# Editing a minibinder against a DUF4350 protein

One arginine stands apart in this binding site as the only residue on a strand, among neighbours on helices and loops. It belongs to the target, a DUF4350 domain-containing protein from unclassified Theionarchaea. All structures and outcomes here are computed predictions, not experimental measurements.

Target sequence, possibly one domain of the protein: MILFDESHNEFCSISGIKKRRTYTTWKERIEHHGLAHVRSRKAFKKQLKEVQVIIFAEPHSYFSLEETRALFDFVLQGKSLIFIGNHHNTPRYYSYGCNEILNVISNPFGIRFNTDEVVFSQGNAITTFADHPVCKNIDLLHYWRGCSLTLLRLRKSRTTEIAFGSRHDASEVYRKAPVVAAVYEGEGKIFCLGDSSVWADSREPLEDDNFLFAENVIQWALQ

Starting minibinder, 90 residues: MVDEFEVQHWAGALESPKVPKSAREKFRILVKAMIDKSNISKEEVLKISKEFSKEVKENVKIEEIIKAAKGILKLVAEDFPEIKEEIEKL

Backbone model:
Amino acid sequence: MILFDESHNEFCSISGIKKRRTYTTWKERIEHHGLAHVRSRKAFKKQLKEVQVIIFAEPHSYFSLEETRALFDFVLQGKSLIFIGNHHNTPRYYSYGCNEILNVISNPFGIRFNTDEVVFSQGNAITTFADHPVCKNIDLLHYWRGCSLTLLRLRKSRTTEIAFGSRHDASEVYRKAPVVAAVYEGEGKIFCLGDSSVWADSREPLEDDNFLFAENVIQWALQ
Amino acid sequence: MVDEFEVQHWAGALESPKVPKSAREKFRILVKAMIDKSNISKEEVLKISKEFSKEVKENVKIEEIIKAAKGILKLVAEDFPEIKEEIEKL
């Protein structure tokens, strides 16, 4: 029912084997909803008909026009996409930052992942959220370094700016830019997260709501 | 007919830090001209297209971004064939 994509050179992986950002706790929390996993574009194309939600966690390979059109049609059918970006830095083994890759597929929906950096200093916490189903029972979300979002007005979409950067120590972007957003495109849904660390495995347990947030987002996307 | 979806796809690839800020400003004007059918003069479209093409040629090495720039200019060329020469320079 849910597809975790790894066919676009994503930095985040549910396998836990790669020297990548690992999402194994996220997988354990989500897999009871039905979870598919693909590592090739051929498998990705086949899975599009079988799933209701697709997650792109920090992709680093360009999407084709054909793939972008398929994703646009997917949302028009009332299905959901989850886009996870990062700060503008390019990981060591990649030629491109993920945000410029994401913009290939997000721009048709009026969503820009800015090529900037929003740094939350000591505390690394967001405690103020919009009134939205994804925020149910969320008191504290750890957020480390990510990007801000620009939400362009399109007549087809309704947007909710879920959370904002409160500090921009290393950013040129204006103070009130969102870092988490939810979008309705007709009956379809798009969730945008500017920091791929939010759902990453942690070396030590933290008292936060990050994985409850993951569950809320998936439940919202499935509706 | 200009395919608004295809325009937005190519424009998304051009929203990259590897494209100069001034070039990004220029392609946004071209995109607006194609989508909104604005009354931007032919002379202004040709000027902006030439400047955009030059900035891409001088500053961008990434083939996927060059492809997106060509994609935008080809769509402009449907209404303004005079810019076909600029596409060939990329």

Each variant is made from the best design so far, called the incumbent, and compared with it.

## Glu6Arg

Q: How does Glu6Arg compare with the starting design?

A: It probably underperforms, so it is dropped. Glu6, on the binder's first helix, rests against target Leu65. Arginine gives up that contact and only grazes target Arg69, where the two positive charges may repel.

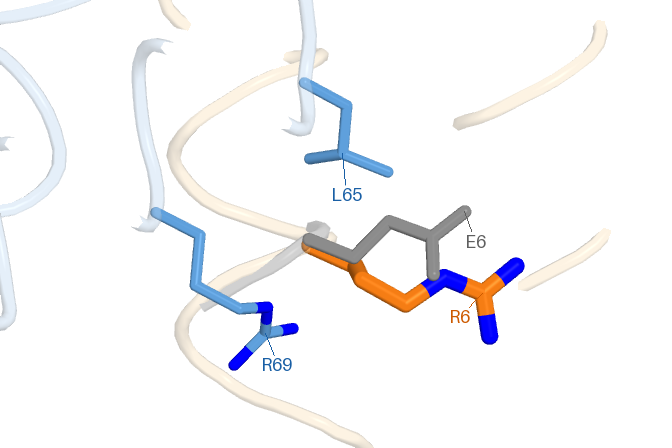
Glu6Arg beside target Leu65 and Arg69, with the old side chain gray, the new one orange and target residues blue. Each close-up shows one of several predicted models, with close polar atoms joined by dashes; the text goes by what most predictions agree on, which may be fewer bonds.

## Gly12Asn

Q: Is Gly12Asn good or bad for binding?

A: Very bad, as predicted, and the incumbent stays. Gly12, on the binder's first helix, lightly brushes target Glu100, Asn103, Val104 and Asn107. With asparagine, the binder cannot be placed reliably. There may be no room for a side chain against this target helix.

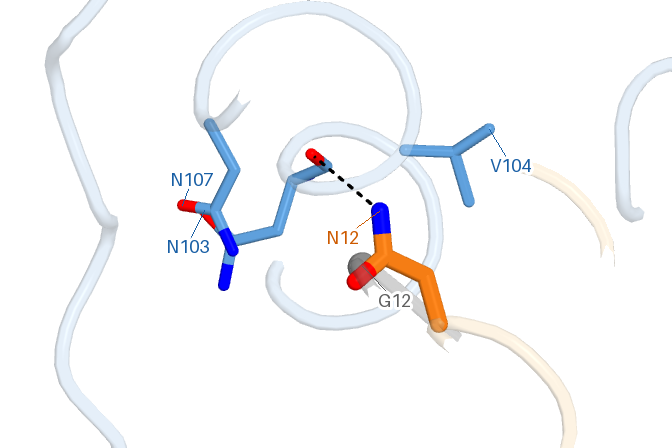
Gly12Asn with target Asn103, Val104 and Asn107.

## Asp3Gln/Pro17Asn

Q: True or false: Asp3Gln/Pro17Asn would boost affinity?

A: False; predicted affinity falls steeply, and both edits are discarded. In the incumbent's loops, Asp3 forms a salt bridge with target Arg69, and Pro17 lies against target Glu100 and Thr115. The variant has no dependable bound structure. Losing the charge, the proline's rigidity or both could be responsible.

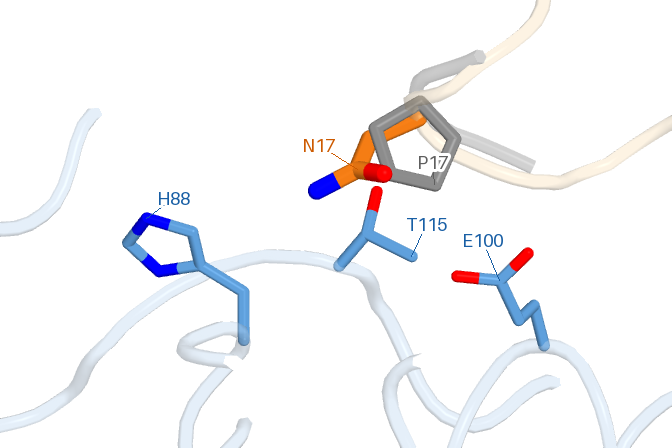
Pro17Asn laid onto the incumbent's pose, with target His88, Glu100 and Thr115.

## Gln8Gly

Q: Is binding worse or better with Gln8Gly?

A: Better, by prediction, and this variant becomes the incumbent. Gln8, on the binder's first helix, hydrogen-bonds to target Asn107 and touches Pro108. Glycine keeps only the backbone bond to Asn107.

Binder His9 gains contact with target Ser64 but loses its bond to the Val104 backbone, while binder Phe5 leaves target Pro108. These contacts do not readily explain the gain, though less bulk may let the helix settle more comfortably.

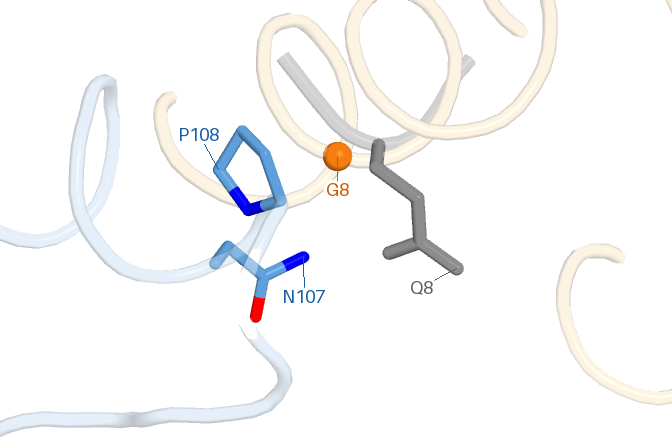
Gln8Gly with target Asn107 and Pro108.

## Gly12Ser

Q: Does Gly12Ser improve, impair or maintain binding?

A: It is expected to impair binding severely, so glycine stays. Serine adds only a small side chain where the binder skims target Asn103 and Val104, yet no convincing complex emerges. The gap appears too narrow even for this.

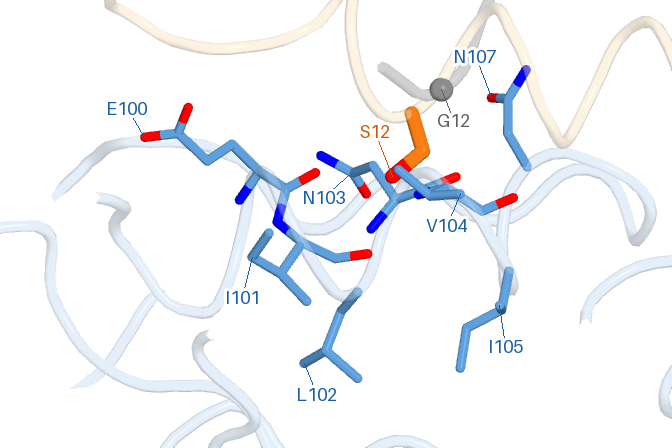
Gly12Ser laid onto the incumbent's pose, with target residues including Glu100, Asn103, Val104 and Asn107.

## Ala11Asn/Gly12Thr

Q: Ala11Asn/Gly12Thr: keep or toss?

A: Toss; modelled binding is far worse. Binder Ala11 makes only glancing contact with target Asn107, and after both edits the binder's placement is uncertain. Crowding by the branched threonine would fit the earlier results at position 12, but the asparagine may contribute too.

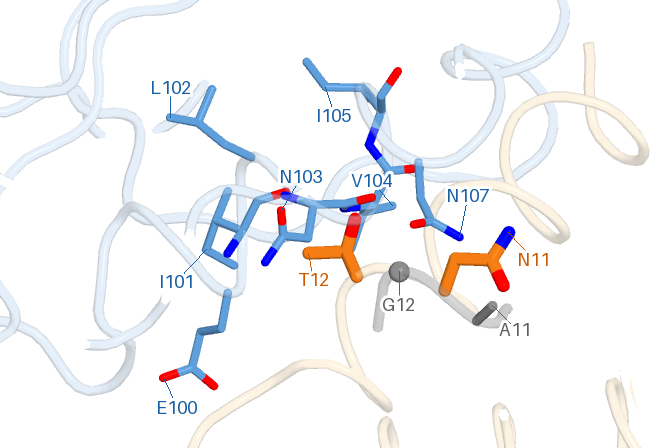
Ala11Asn/Gly12Thr laid onto the incumbent's pose, with target residues including Asn103, Val104 and Asn107.

## Ile62Asp

Q: How does Ile62Asp fare against the incumbent?

A: It probably outperforms it, and the edit is carried forward with Gln8Gly. Ile62, in a binder loop, leans on target Tyr96. Aspartate preserves that contact and adds a hydrogen bond, suggesting that a polar partner suits this tyrosine.

Elsewhere, binder Glu4 gains a salt bridge with target Arg155, and binder Ala13 and Glu64 gain contacts with target Tyr62 and Tyr96, respectively. Binder Gly8 loses its backbone bond to target Asn107.

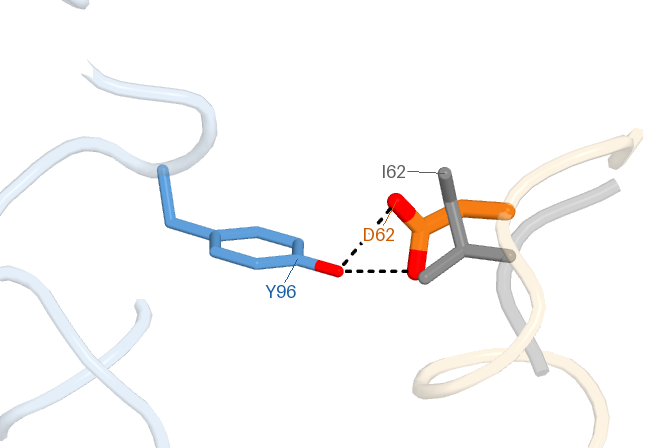
Ile62Asp with target Tyr96.

## Asp62His

Q: Good or bad for binding: Asp62His?

A: Neither; predicted binding is about level, and aspartate stays. Histidine still touches target Tyr96, without the hydrogen bond, and binder Glu4 loses its salt bridge. In possible compensation, binder Gly8 regains its bond to target Asn107, and binder Ile65 meets Tyr96. The aspartate's hydrogen bond therefore seems dispensable.

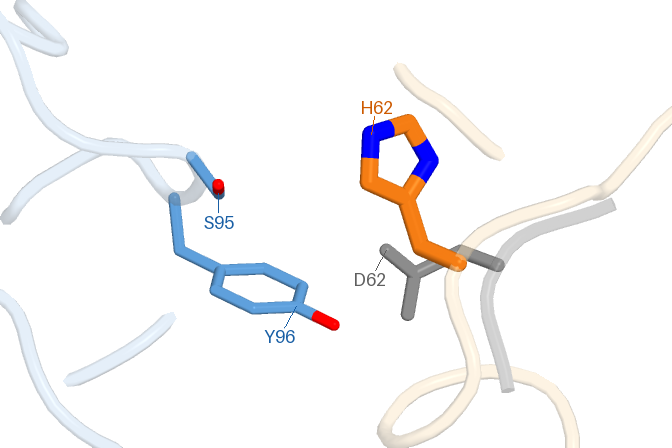
Asp62His with target Ser95 and Tyr96.

## Glu6Val

Q: True or false: Glu6Val would raise affinity?

A: False; computed affinity stays about the same, and the incumbent stands. Valine sits against target Leu65 as glutamate does, although binder Phe5 loses contact with that leucine and binder Ala13 with target Tyr62. Position 6 seems to need packing more than negative charge.

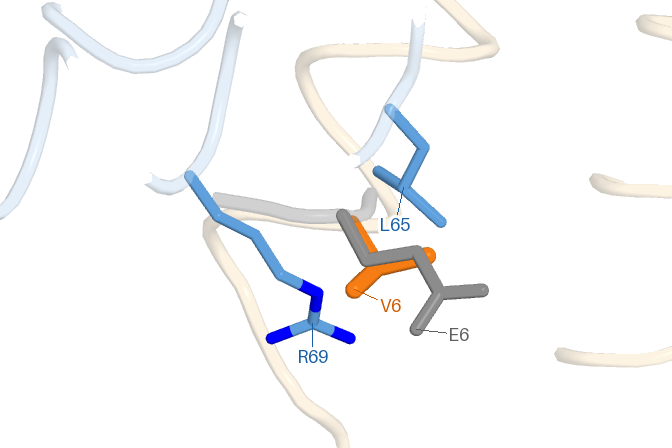
Glu6Val with target Leu65 and Arg69.

## Glu15Tyr

Q: Does Glu15Tyr make binding worse or better?

A: Much worse in the prediction, so glutamate is retained. From a binder loop, Glu15 nestles against target Asn103 and Arg112, forming a salt bridge with that strand arginine. Tyrosine yields no trustworthy binding arrangement, plausibly because a bulky, neutral ring cannot replace the charge pair.

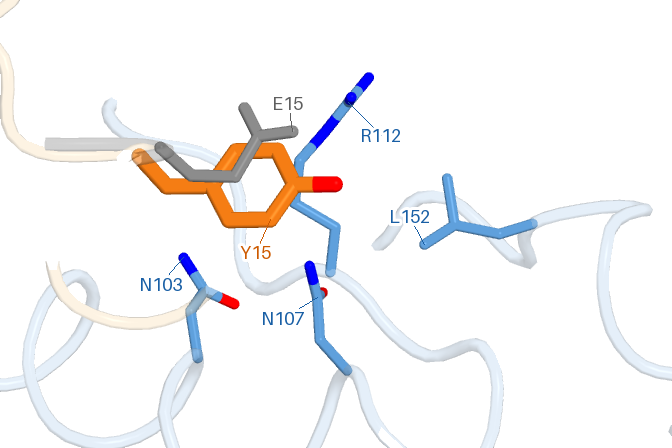
Glu15Tyr laid onto the incumbent's pose, with target Asn103, Asn107, Arg112 and Leu152.

## Pro17Thr/Lys32Val

Q: Is Pro17Thr/Lys32Val likely to improve, impair or maintain binding?

A: It is predicted to impair binding and is set aside. Threonine keeps the binder loop's contact with target Thr115 but trades Glu100 for His88, and binder Lys18 loses its salt bridge to Glu100. On the binder's second helix, valine gives up a faint contact with target Leu154. Proline may hold the loop in shape, though the edits' effects cannot be separated.

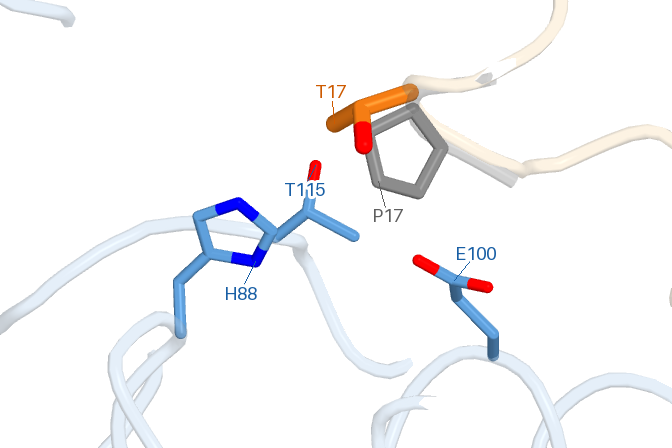
Pro17Thr with target His88, Glu100 and Thr115.

## Ala13Tyr/Arg28Asp

Q: Is Ala13Tyr/Arg28Asp one to keep or toss?

A: Toss; expected binding worsens greatly. On the binder's first helix, tyrosine retains alanine's contact with target Tyr62, reaches Val104 and hydrogen-bonds to the Phe63 backbone. On the second helix, Arg28Asp removes a positive charge near target Arg112 but forms no lasting contact.

Both changes look helpful locally, so they do not explain the result. Binder Lys18 does lose its salt bridge to target Glu100, which may signal a disturbed fit.

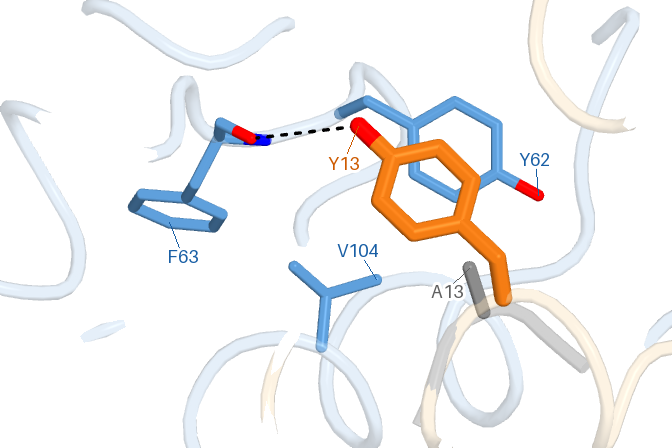
Ala13Tyr with target Tyr62, Phe63 and Val104.

## Gly8Tyr

Q: How does Gly8Tyr measure up to the incumbent?

A: It probably underperforms by a wide margin, and glycine stays. Binder Gly8 only skims the target around Asn107. Tyrosine makes a backbone bond to that residue and presses on target Pro108 and Leu154.

Binder Phe5 regains target Pro108 while binder His9 loses target Ser64, reversing shifts seen with Gln8Gly. Despite the added contacts, bulk here may prop the helix in a poorer position.

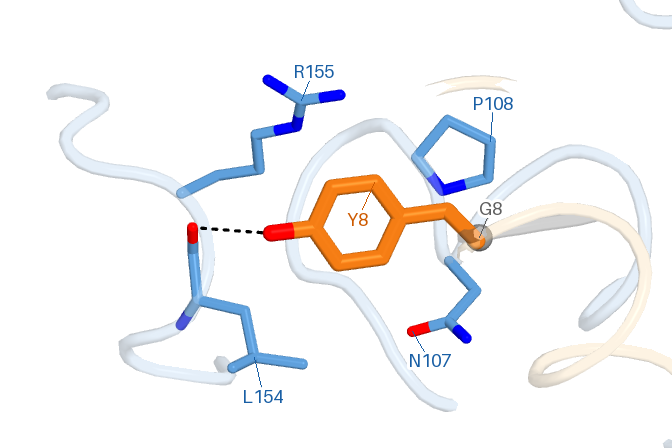
Gly8Tyr with target Asn107, Pro108, Leu154 and Arg155.

## Glu4Trp/Ala13Phe

Q: Would Glu4Trp/Ala13Phe be good or bad for binding?

A: Very bad, according to the prediction, and neither first-helix edit is kept. Tryptophan loses the salt bridge to target Arg155 and finds no stable partner. Phenylalanine keeps target Tyr62 and adds Val104, but binder His9, Glu15 and Lys18 lose interactions with target Ser64, Arg112 and Glu100, respectively. A ring at position 13 is again a suspect, though neither variant tests it alone.

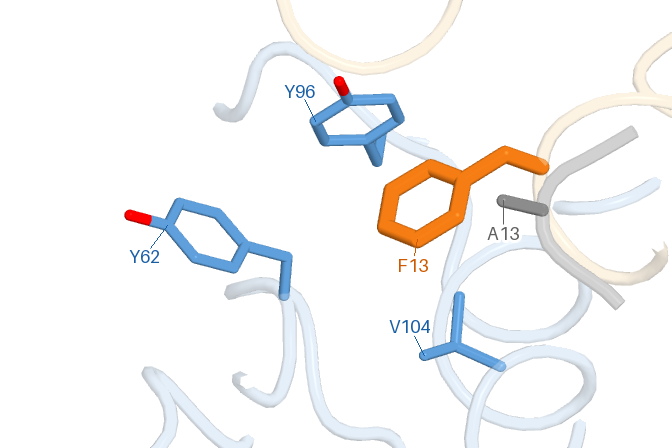
Ala13Phe with target Tyr62, Tyr96 and Val104.

## Phe27Met/Asp79Arg

Q: True or false: Phe27Met/Asp79Arg would increase affinity?

A: True; predicted affinity rises, and this variant becomes the incumbent. The positions lie on the binder's second and fourth helices, and neither consistently touches the target before or after. Binder Pro17 loses contact with target Thr115, as does binder Glu64 with target Tyr96. The contacts do not explain the gain, which might come from either edit acting on the binder's own fold.

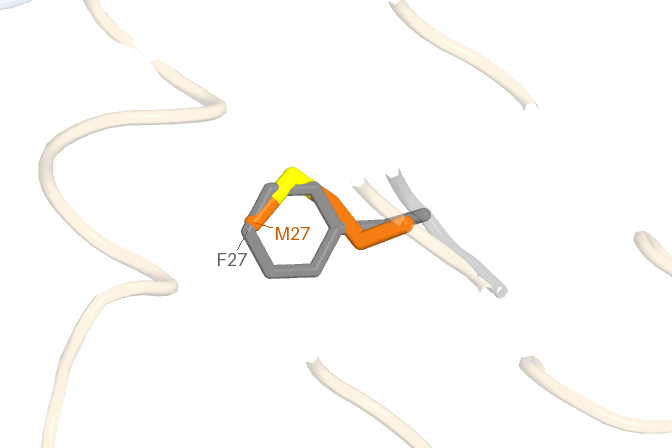
Phe27Met, with no target residue close enough to draw.

## What the target wants from a binder

The best design carries Gln8Gly/Phe27Met/Ile62Asp/Asp79Arg. It is predicted to bind far better than the starting design, with a confidently modelled interface.

Final sequence: MVDEFEVGHWAGALESPKVPKSAREKMRILVKAMIDKSNISKEEVLKISKEFSKEVKENVKDEEIIKAAKGILKLVAERFPEIKEEIEKL

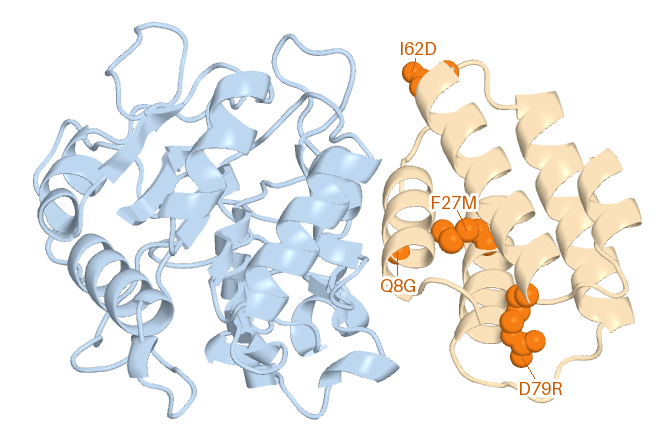
The final complex, with the target pale blue, the binder pale orange and side chains that differ from the start as orange spheres.

The predictions favor a first helix that lies close to the target. Its aromatic Phe5 rests on target Leu65, Thr68, Arg69 and Phe72, and its His9 hydrogen-bonds to target Thr68, though neither is tested by an edit. Glycine is preferred at binder positions 8 and 12, while position 6 accepts glutamate or valine against target Leu65.

Around that helix, the predictions favor complementary charges and polar partners. Binder Asp3 and Glu15 pair with target Arg69 and Arg112, respectively. Binder Ser16 and Lys18 engage target Glu100, perhaps positioned by the proline between them. At binder position 62, aspartate or histidine appears to suit target Tyr96.

The predictions disfavor a side chain at binder position 12, bulk at 8, arginine at 6 and tyrosine in place of the acid at 15. Aromatic rings at 13 and replacements for Pro17 also look risky, although that evidence comes only from paired edits.